Substitutions in a minibinder against a mite fatty acid-binding protein

The starting design is a 65-residue minibinder of three helices, and it has no well-defined seat on its target, the brain-like fatty acid-binding protein of Oppia nitens. Nothing here is measured in a lab: the structures are computed, and each effect is judged by how a prediction model rates the interface.

Target sequence: MSIIGNFTKIYTFKSSDNVLAFLMMRGVPNDKAVKWSKLKSGIDIIKEGNLFTIRRYRDIDEQSHDISFELDKEFDETRPNGQTVRSIVVAGGNDGNQLIKTQLGDNETKFVYDFNDNKLVITGTYTSNGLQAQWIYTSTKQLDN

Starting design: QRAGYDPERDELVQALIRAALRAATLGLAEDVIEFLARQVEELATPRQFREFERALRRVRRERRQ

Computed backbone of the complex, before any changes:
Amino acid sequence: MSIIGNFTKIYTFKSSDNVLAFLMMRGVPNDKAVKWSKLKSGIDIIKEGNLFTIRRYRDIDEQSHDISFELDKEFDETRPNGQTVRSIVVAGGNDGNQLIKTQLGDNETKFVYDFNDNKLVITGTYTSNGLQAQWIYTSTKQLDN
Amino acid sequence: QRAGYDPERDELVQALIRAALRAATLGLAEDVIEFLARQVEELATPRQFREFERALRRVRRERRQ
Repeated sequence: MSIIGNFTKIYTFKSSDNVLAFLMMRGVPNDKAVKWSKLKSGIDIIKEGNLFTIRRYRDIDEQSHDISFELDKEFDETRPNGQTVRSIVVAGGNDGNQLIKTQLGDNETKFVYDFNDNKLVITGTYTSNGLQAQWIYTSTKQLDN
Repeated sequence: QRAGYDPERDELVQALIRAALRAATLGLAEDVIEFLARQVEELATPRQFREFERALRRVRRERRQ
């Protein structure tokens, strides 16, 4: 299973879809929404014991933006517009191959991380109105921390 | 020649037009379509907005039939 045991999964950006509209719907200023909709940076998914870390790289030389959490426990995170929201991640999928993050409150959004062999597909959806964005990544490295 | 042309603004307008037309094609909630249309109206030239409005009406007509 993709999310059992300890691991470090390193993913390279492949494609994205509808990210600009997604970011603007939550109030990201136009110039930042354009810049961030064009990011092609990678993402790491790290699990050590019960602790998950999702590490998102912004640009080639920039520091990562990390969130850390345990399943089924609420935590705080910051959206691209600077807003702090409460989030919770649960395991999902027919084969237990998904992480499902819900950002609670205003403009509630659900992000499904779908792990399938060497591919990660992240689908973000506004729960009230159905607007979606998607990011697709491929694995290019073994877990070798 | 193209004094005053802003390729970044034009790119933003085109991306918003595509998003609004997609939302209409998929039948998403009207407030999503209206939000995106307002962004297009604010940023687009009058010609771009008229062409967008025609495209949006066509999509809505085709979705009804």

Each mutant is made from the best design so far, called the parent, and is compared with it. All substitutions are in the binder.

Mutant 1. L12F/R22P/L36F is expected to hurt. Neither this mutant nor the starting design can be placed reliably on the target, so there are no contacts to compare. Proline at 22 could disrupt helix 1, and the phenylalanines add bulk to helices 1 and 2, but their effects cannot be separated. The starting design remains the parent.

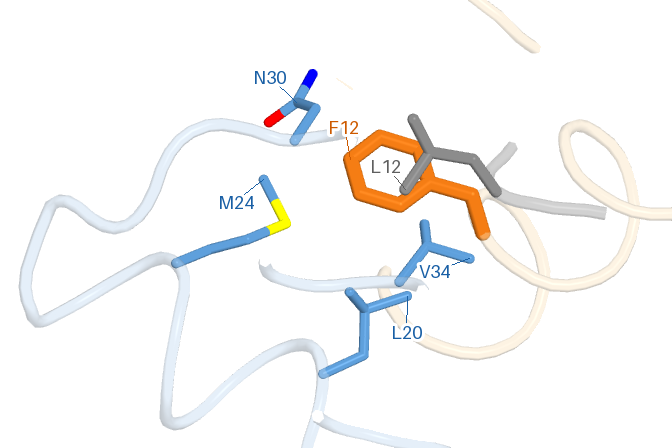
L12F beside target Leu20, Met24, Asn30 and Val34, with the old side chain in gray, the new one in orange and the target's residues in blue. Only one of the repeated predictions is pictured each time, with dashes for its possible hydrogen bonds; the text follows the consensus of the predictions, so the two can differ.

Mutant 2. With L12F/V32K, the modelled interface deteriorates. The binder's placement is still uncertain, so contacts offer no explanation. The aromatic ring in helix 1 or the new charge in helix 2 could be responsible, and neither is kept.

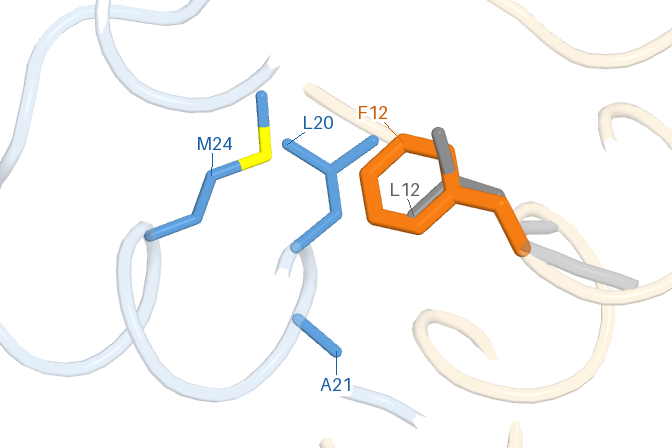
L12F near target Leu20, Ala21 and Met24, with the old binder laid onto the new pose.

Mutant 3. A29V leaves the modelled interface about the same. The valine sits in the loop between the binder's first two helices and rests against target Asn129, whereas the alanine had no dependable position on the target. That contact brings no clear gain, and Ala29 stays.

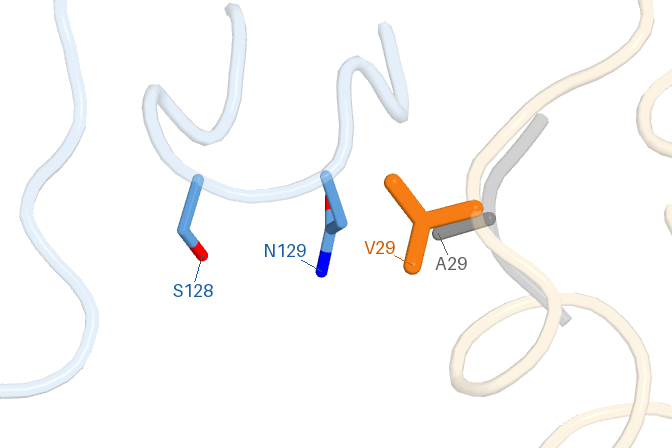
A29V with target Ser128 and Asn129.

Mutant 4. A15T/L43I is expected to make little difference. Binder Thr15 in helix 1 lies against target Leu20, while binder Ile43 in helix 2 finds no lasting partner. The poorly placed parent offers no contacts for comparison, and it goes forward unchanged.

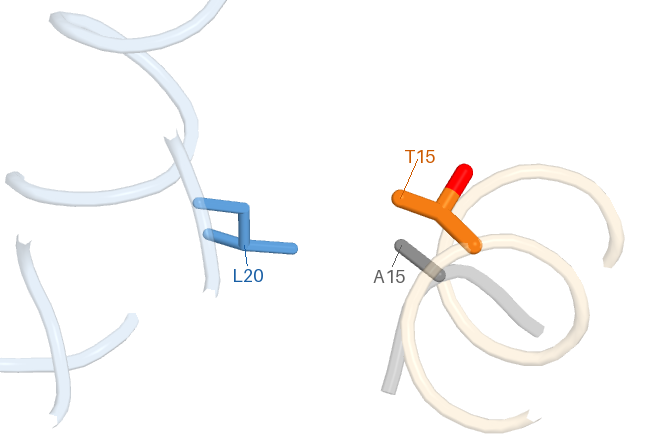
A15T next to target Leu20.

Mutant 5. With L12M/L26Q, the modelled interface improves. The binder now has a defined seat, with its Met12 in helix 1 lying against Leu20 and Val34 in the target's helices. Binder Gln26 makes no persistent contact. Methionine is unbranched and flexible, so it may fit this hydrophobic surface more easily than leucine, though removing a leucine at 26 could also help indirectly. This mutant becomes the parent.

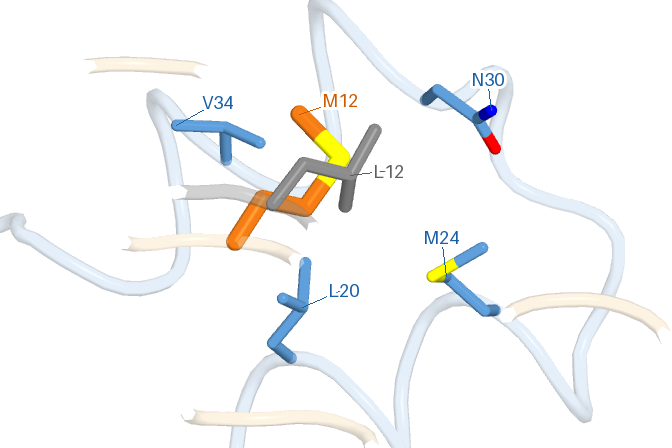
L12M among target Leu20, Met24, Asn30 and Val34.

Mutant 6. A15L/L28F is expected to hurt badly. In the parent, Ala15 grazes target Leu20 and the loop residue Leu28 lies over target Gly130. With both enlarged, the binder loses its defined placement. Glycine lets a neighbouring side chain come close to the backbone, and a rigid ring may fit there less well than leucine, but crowding at 15 is also plausible. Both substitutions are dropped.

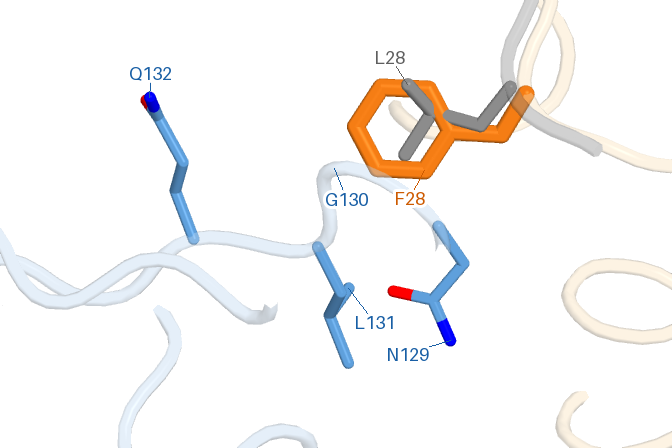
L28F with target Asn129, Gly130, Leu131 and Gln132.

Mutant 7. M12I/L16W makes the modelled interface deteriorate sharply. The parent's Met12 covers target Leu20 and Val34, and its Leu16, one helical turn along, meets target Leu20 and Met24. The mutant no longer docks convincingly. Both new residues are hydrophobic, which suggests a problem of shape, from the branching of isoleucine, the bulk of tryptophan or both. The parent stands.

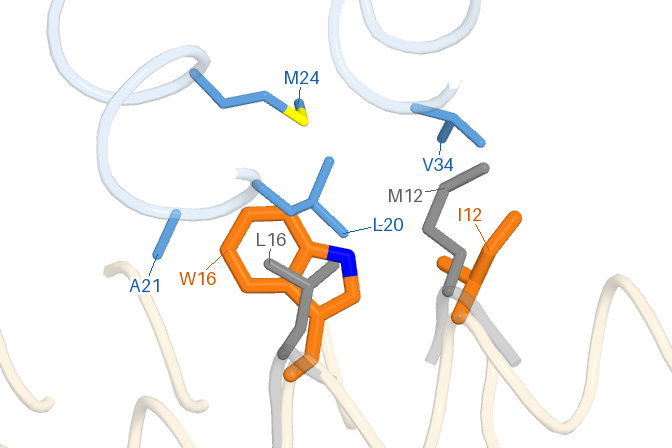
L16W and M12I with target Leu20, Ala21, Met24 and Val34.

Mutant 8. V32A is expected to help a great deal. In the binder's helix 2, Val32 touches target Met25, Asn129 and Leu131, whereas alanine reaches only Asn129. Meanwhile binder Leu28 gains target Leu131, and binder Leu16 gives up target Leu20. This is a single substitution, so the gain belongs to it even though the residue itself touches less. The likely reading is that valine acts as a wedge, and trimming it lets the binder's loop settle against the target strand. Ala32 is carried forward in the new parent.

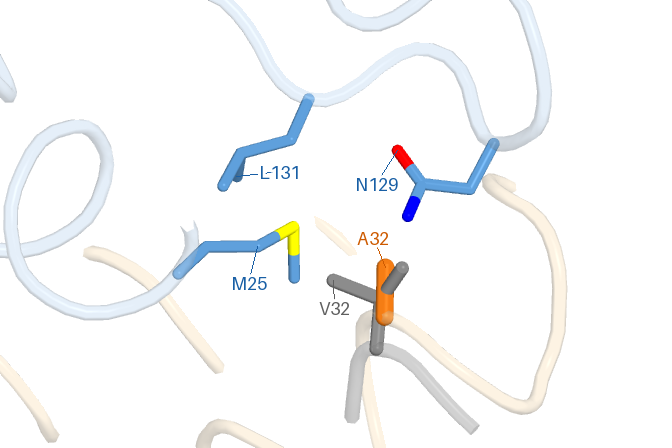
V32A with target Met25, Asn129 and Leu131.

Mutant 9. With E8M/A19S/E41R, the modelled interface improves. In helix 1, Met8 reaches target Val34, where the glutamate had no regular partner. Binder Ser19 hydrogen-bonds to target Asn18, replacing an alanine that only brushed target Asn18 and Ala21, and binder Met12 adds a contact with target Met24. Position 41 in helix 2 has no stable contact before or after. The wider hydrophobic patch and the hydrogen bond are both reasonable causes, but neither is isolated. All three substitutions pass into the parent.

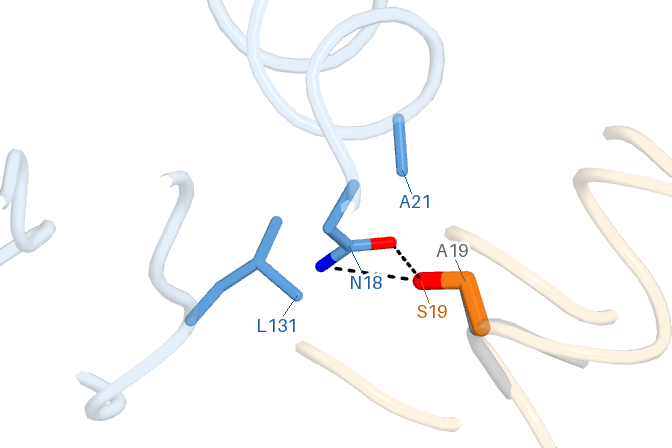
A19S with target Asn18, Ala21 and Leu131.

Mutant 10. D31S/A32V/E53R is expected to hurt. Restoring binder Val32 recovers its contacts with target Met25 and Leu131, but binder Leu28 loses Leu131, and the backbone hydrogen bond between binder Ala29 and target Asn129 disappears. This fits the idea of a wedge at 32. The other changes may contribute: binder Ser31 lacks the aspartate's light touch on target Asn129, although position 53 in helix 3 has no steady partner either way. The parent is retained.

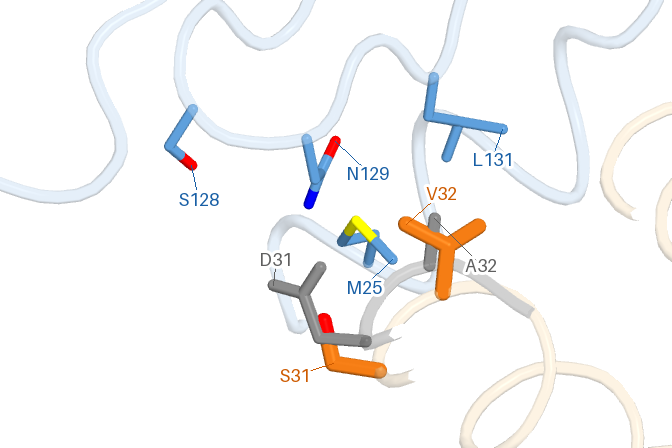
A32V and D31S with target Met25, Ser128, Asn129 and Leu131.

Mutant 11. Under M8K/E11T/L28S, the modelled interface deteriorates severely. In helix 1, Lys8 gives up target Val34, Thr11 cannot replace the glutamate's salt bridge to target Lys38, and Met12 loses target Met24. In the loop, Ser28 only skims target Asn129 and Gly130, where leucine covered Gly130 and Leu131. Hydrophobic contacts and a charge pair vanish together, so the cost cannot be apportioned. None of these changes is kept.

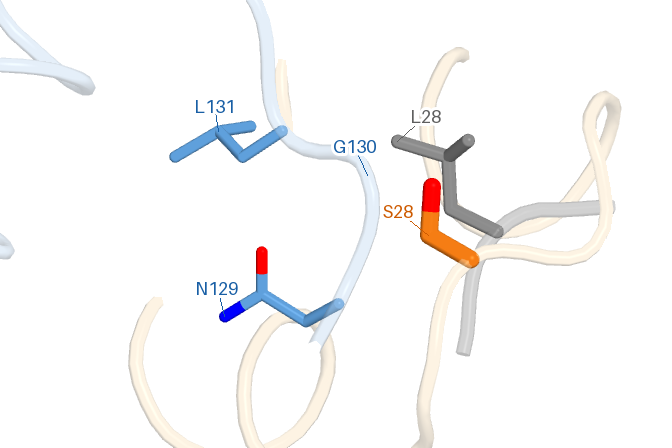
L28S with target Asn129, Gly130 and Leu131.

Mutant 12. S19F/A32S/F35M is expected to hurt greatly. In the parent, Ser19 hydrogen-bonds to target Asn18, Ala32 sits against target Asn129, and Phe35 in helix 2 lies across target Met24 and Met25. The mutant has no reliable placement. Phenylalanine at 19 trades a hydroxyl for a large ring, serine at 32 brings polarity to an apparently tight spot, and methionine at 35 removes a flat aromatic face. Any of these could matter, and all are discarded.

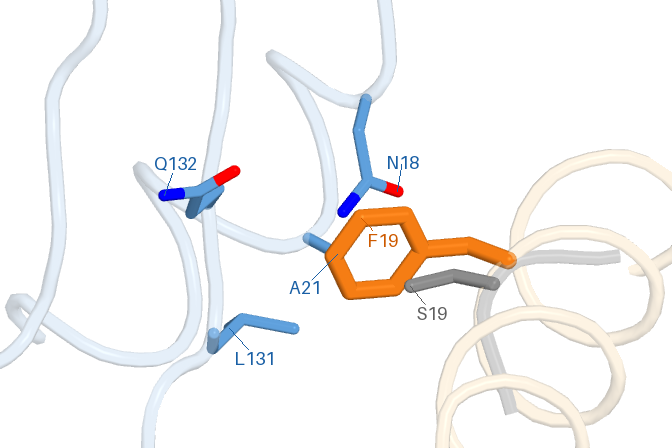
S19F near target Asn18, Ala21, Leu131 and Gln132, with the mutant laid onto the parent's pose.

Mutant 13. With E11P/S19A/F35I, the modelled interface deteriorates steeply. Binder Pro11 loses the salt bridge to target Lys38 and may distort helix 1, while Ala19 loses the hydrogen bond to target Asn18. Binder Ile35 keeps target Met25 but not Met24. Elsewhere in the binder, Leu36 gains target Met25, Leu16 leaves target Ala21, and Ala29 loses its backbone bond to target Asn129. Such scattered changes suggest that the binder shifts on its site. The parent is unchanged.

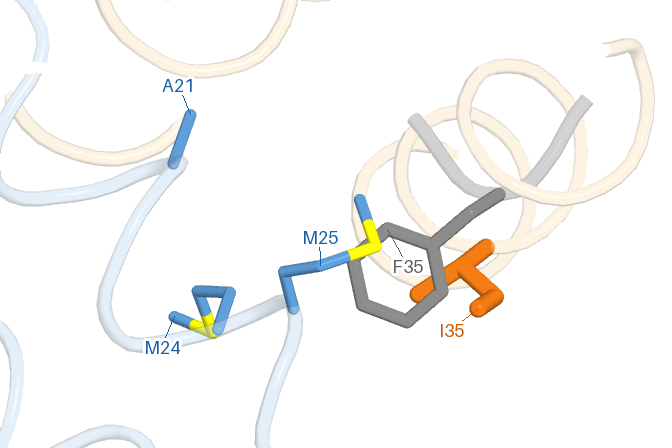
F35I with target Ala21, Met24 and Met25.

Mutant 14. L28S/F35Y is expected to hurt a great deal. Binder Tyr35 still lies on target Met25, and it hydrogen-bonds to the backbone of target Met24 in place of the phenylalanine's packing on that residue. Binder Ser28, however, lets go of target Gly130 and Leu131. The binder also loses the Ala29 backbone bond to target Asn129, the Leu36 contact with target Ala21 and the Gln39 contact with target Met24. The new hydrogen bond evidently does not compensate, though tyrosine cannot be judged apart from the serine. Neither goes forward.

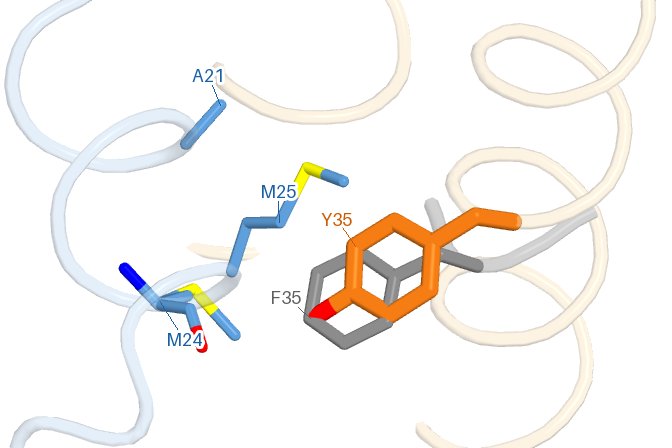
F35Y with target Ala21, Met24 and Met25.

Mutant 15. M12S/R22Y causes the modelled interface to deteriorate sharply. The parent's Met12 nestles among target Leu20, Met24, Asn30 and Val34, whereas serine misses Met24 and only grazes the rest. Binder Tyr22 loses the arginine's salt bridge to target Asp17. Binder Leu16 and Leu43 pick up target Leu20 and Asn30 respectively, but the Ala29 backbone bond to target Asn129 is lost. Serine is probably too short and polar for this patch, although this mutant alone cannot separate the two positions. The parent stays.

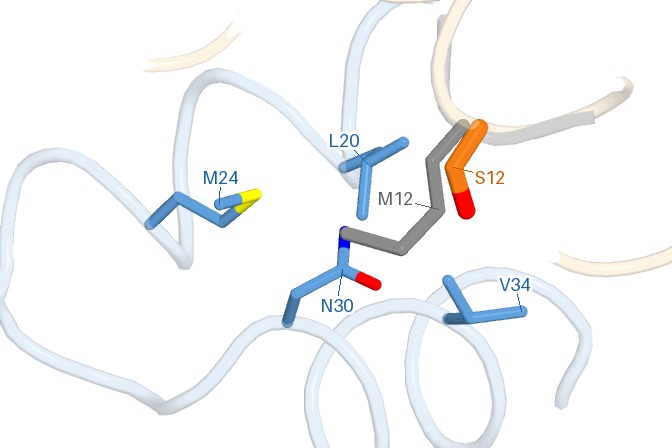
M12S among target Leu20, Met24, Asn30 and Val34.

Mutant 16. L16M/L28V/A32I is expected to hurt severely. The parent sets Leu16 against target Ala21 and Met24, Leu28 against target Gly130 and Leu131, and Ala32 against target Asn129, while the mutant cannot be positioned with confidence. Isoleucine at 32 is larger than the valine whose removal was favored, so crowding is a reasonable suspect. The shorter reach at 28 and the altered shape at 16 may add to it. The mutant is set aside.

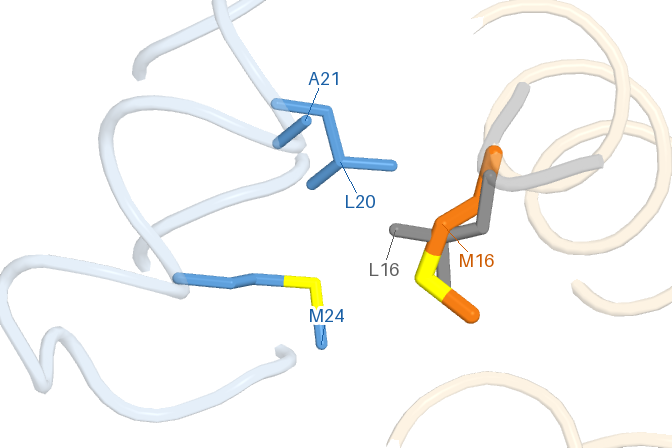
L16M near target Leu20, Ala21 and Met24, with the mutant laid onto the parent's pose.

Mutant 17. With R22N, the modelled interface is essentially unchanged. The salt bridge from helix 1 to target Asp17 goes, and asparagine forms no lasting contact in its place. The bridge therefore seems dispensable, perhaps because water solvates these charges about as well as they satisfy each other. That points toward M12S as the larger problem in mutant 15, though tyrosine at 22 could carry a cost of its own. The parent keeps Arg22.

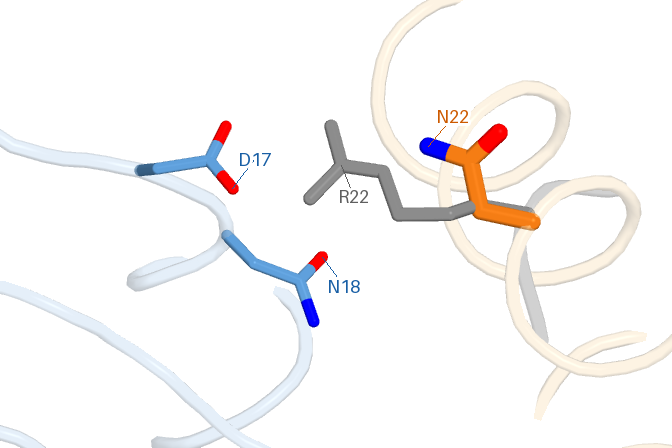
R22N with target Asp17 and Asn18.

Mutant 18. R22Y/A32I/Q39P is expected to hurt badly. In the parent, Arg22 pairs with target Asp17, Ala32 meets target Asn129 and Gln39 leans on target Met24, but the mutant finds no definite seat. Loss of the salt bridge alone is unlikely to explain this. Bulk at 32 and a proline within helix 2 are more plausible causes, with the tyrosine's effect unresolved. None is adopted.

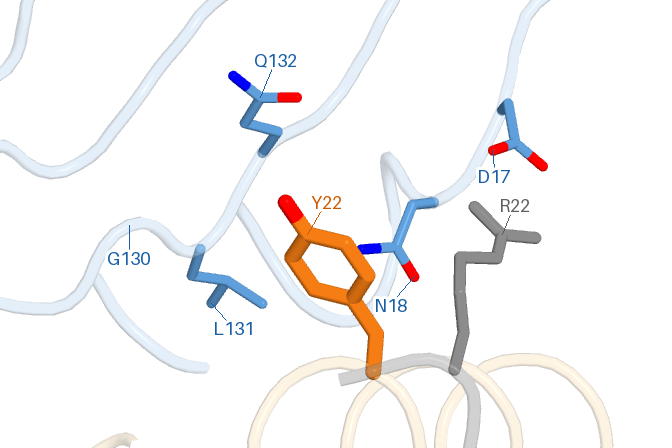
R22Y with target Asp17, Asn18, Gly130, Leu131 and Gln132.

The best design overall is mutant 9, which differs from the start by E8M/L12M/A19S/L26Q/V32A/E41R. Its interface is confidently predicted and is modelled as far better than that of the starting design.

Final design: QRAGYDPMRDEMVQALIRSALRAATQGLAEDAIEFLARQVRELATPRQFREFERALRRVRRERRQ

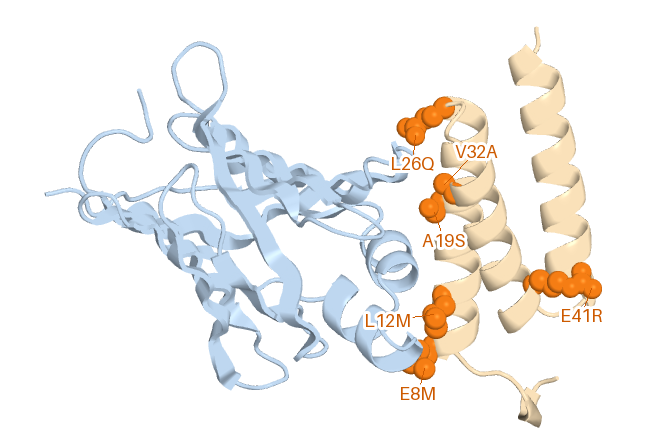
The whole final complex, with the target in pale blue, the binder in pale orange and the side chains that differ from the start as orange spheres.

Against this target, the predictions favor a binder that covers the hydrophobic face of the helices with closely fitted nonpolar side chains. From binder helix 1, Met8 meets target Val34, the flexible Met12 lies among target Leu20, Met24, Asn30 and Val34, and Leu16 covers target Ala21 and Met24. From helix 2, the ring of Phe35 spans target Met24 and Met25, supported by Leu36 on target Ala21 and Gln39 on target Met24.

They also favor a close approach to target Asn129, Gly130 and Leu131. The clearest evidence is for a small alanine at binder position 32, which appears to leave room for Leu28 to cover the strand and for the Ala29 backbone to hydrogen-bond to target Asn129. Among the binder's polar contacts, Glu11 with target Lys38 and Ser19 with target Asn18 look worth keeping, though neither is tested alone, while the salt bridge from Arg22 to target Asp17 appears optional.

The predictions disfavor valine at binder position 32, and probably anything bulkier. On the weaker evidence of combined substitutions, they also argue against shrinking or enlarging Leu28, replacing Met12 or Phe35, putting large rings at 16 or 19, and introducing proline into either helix that faces the target.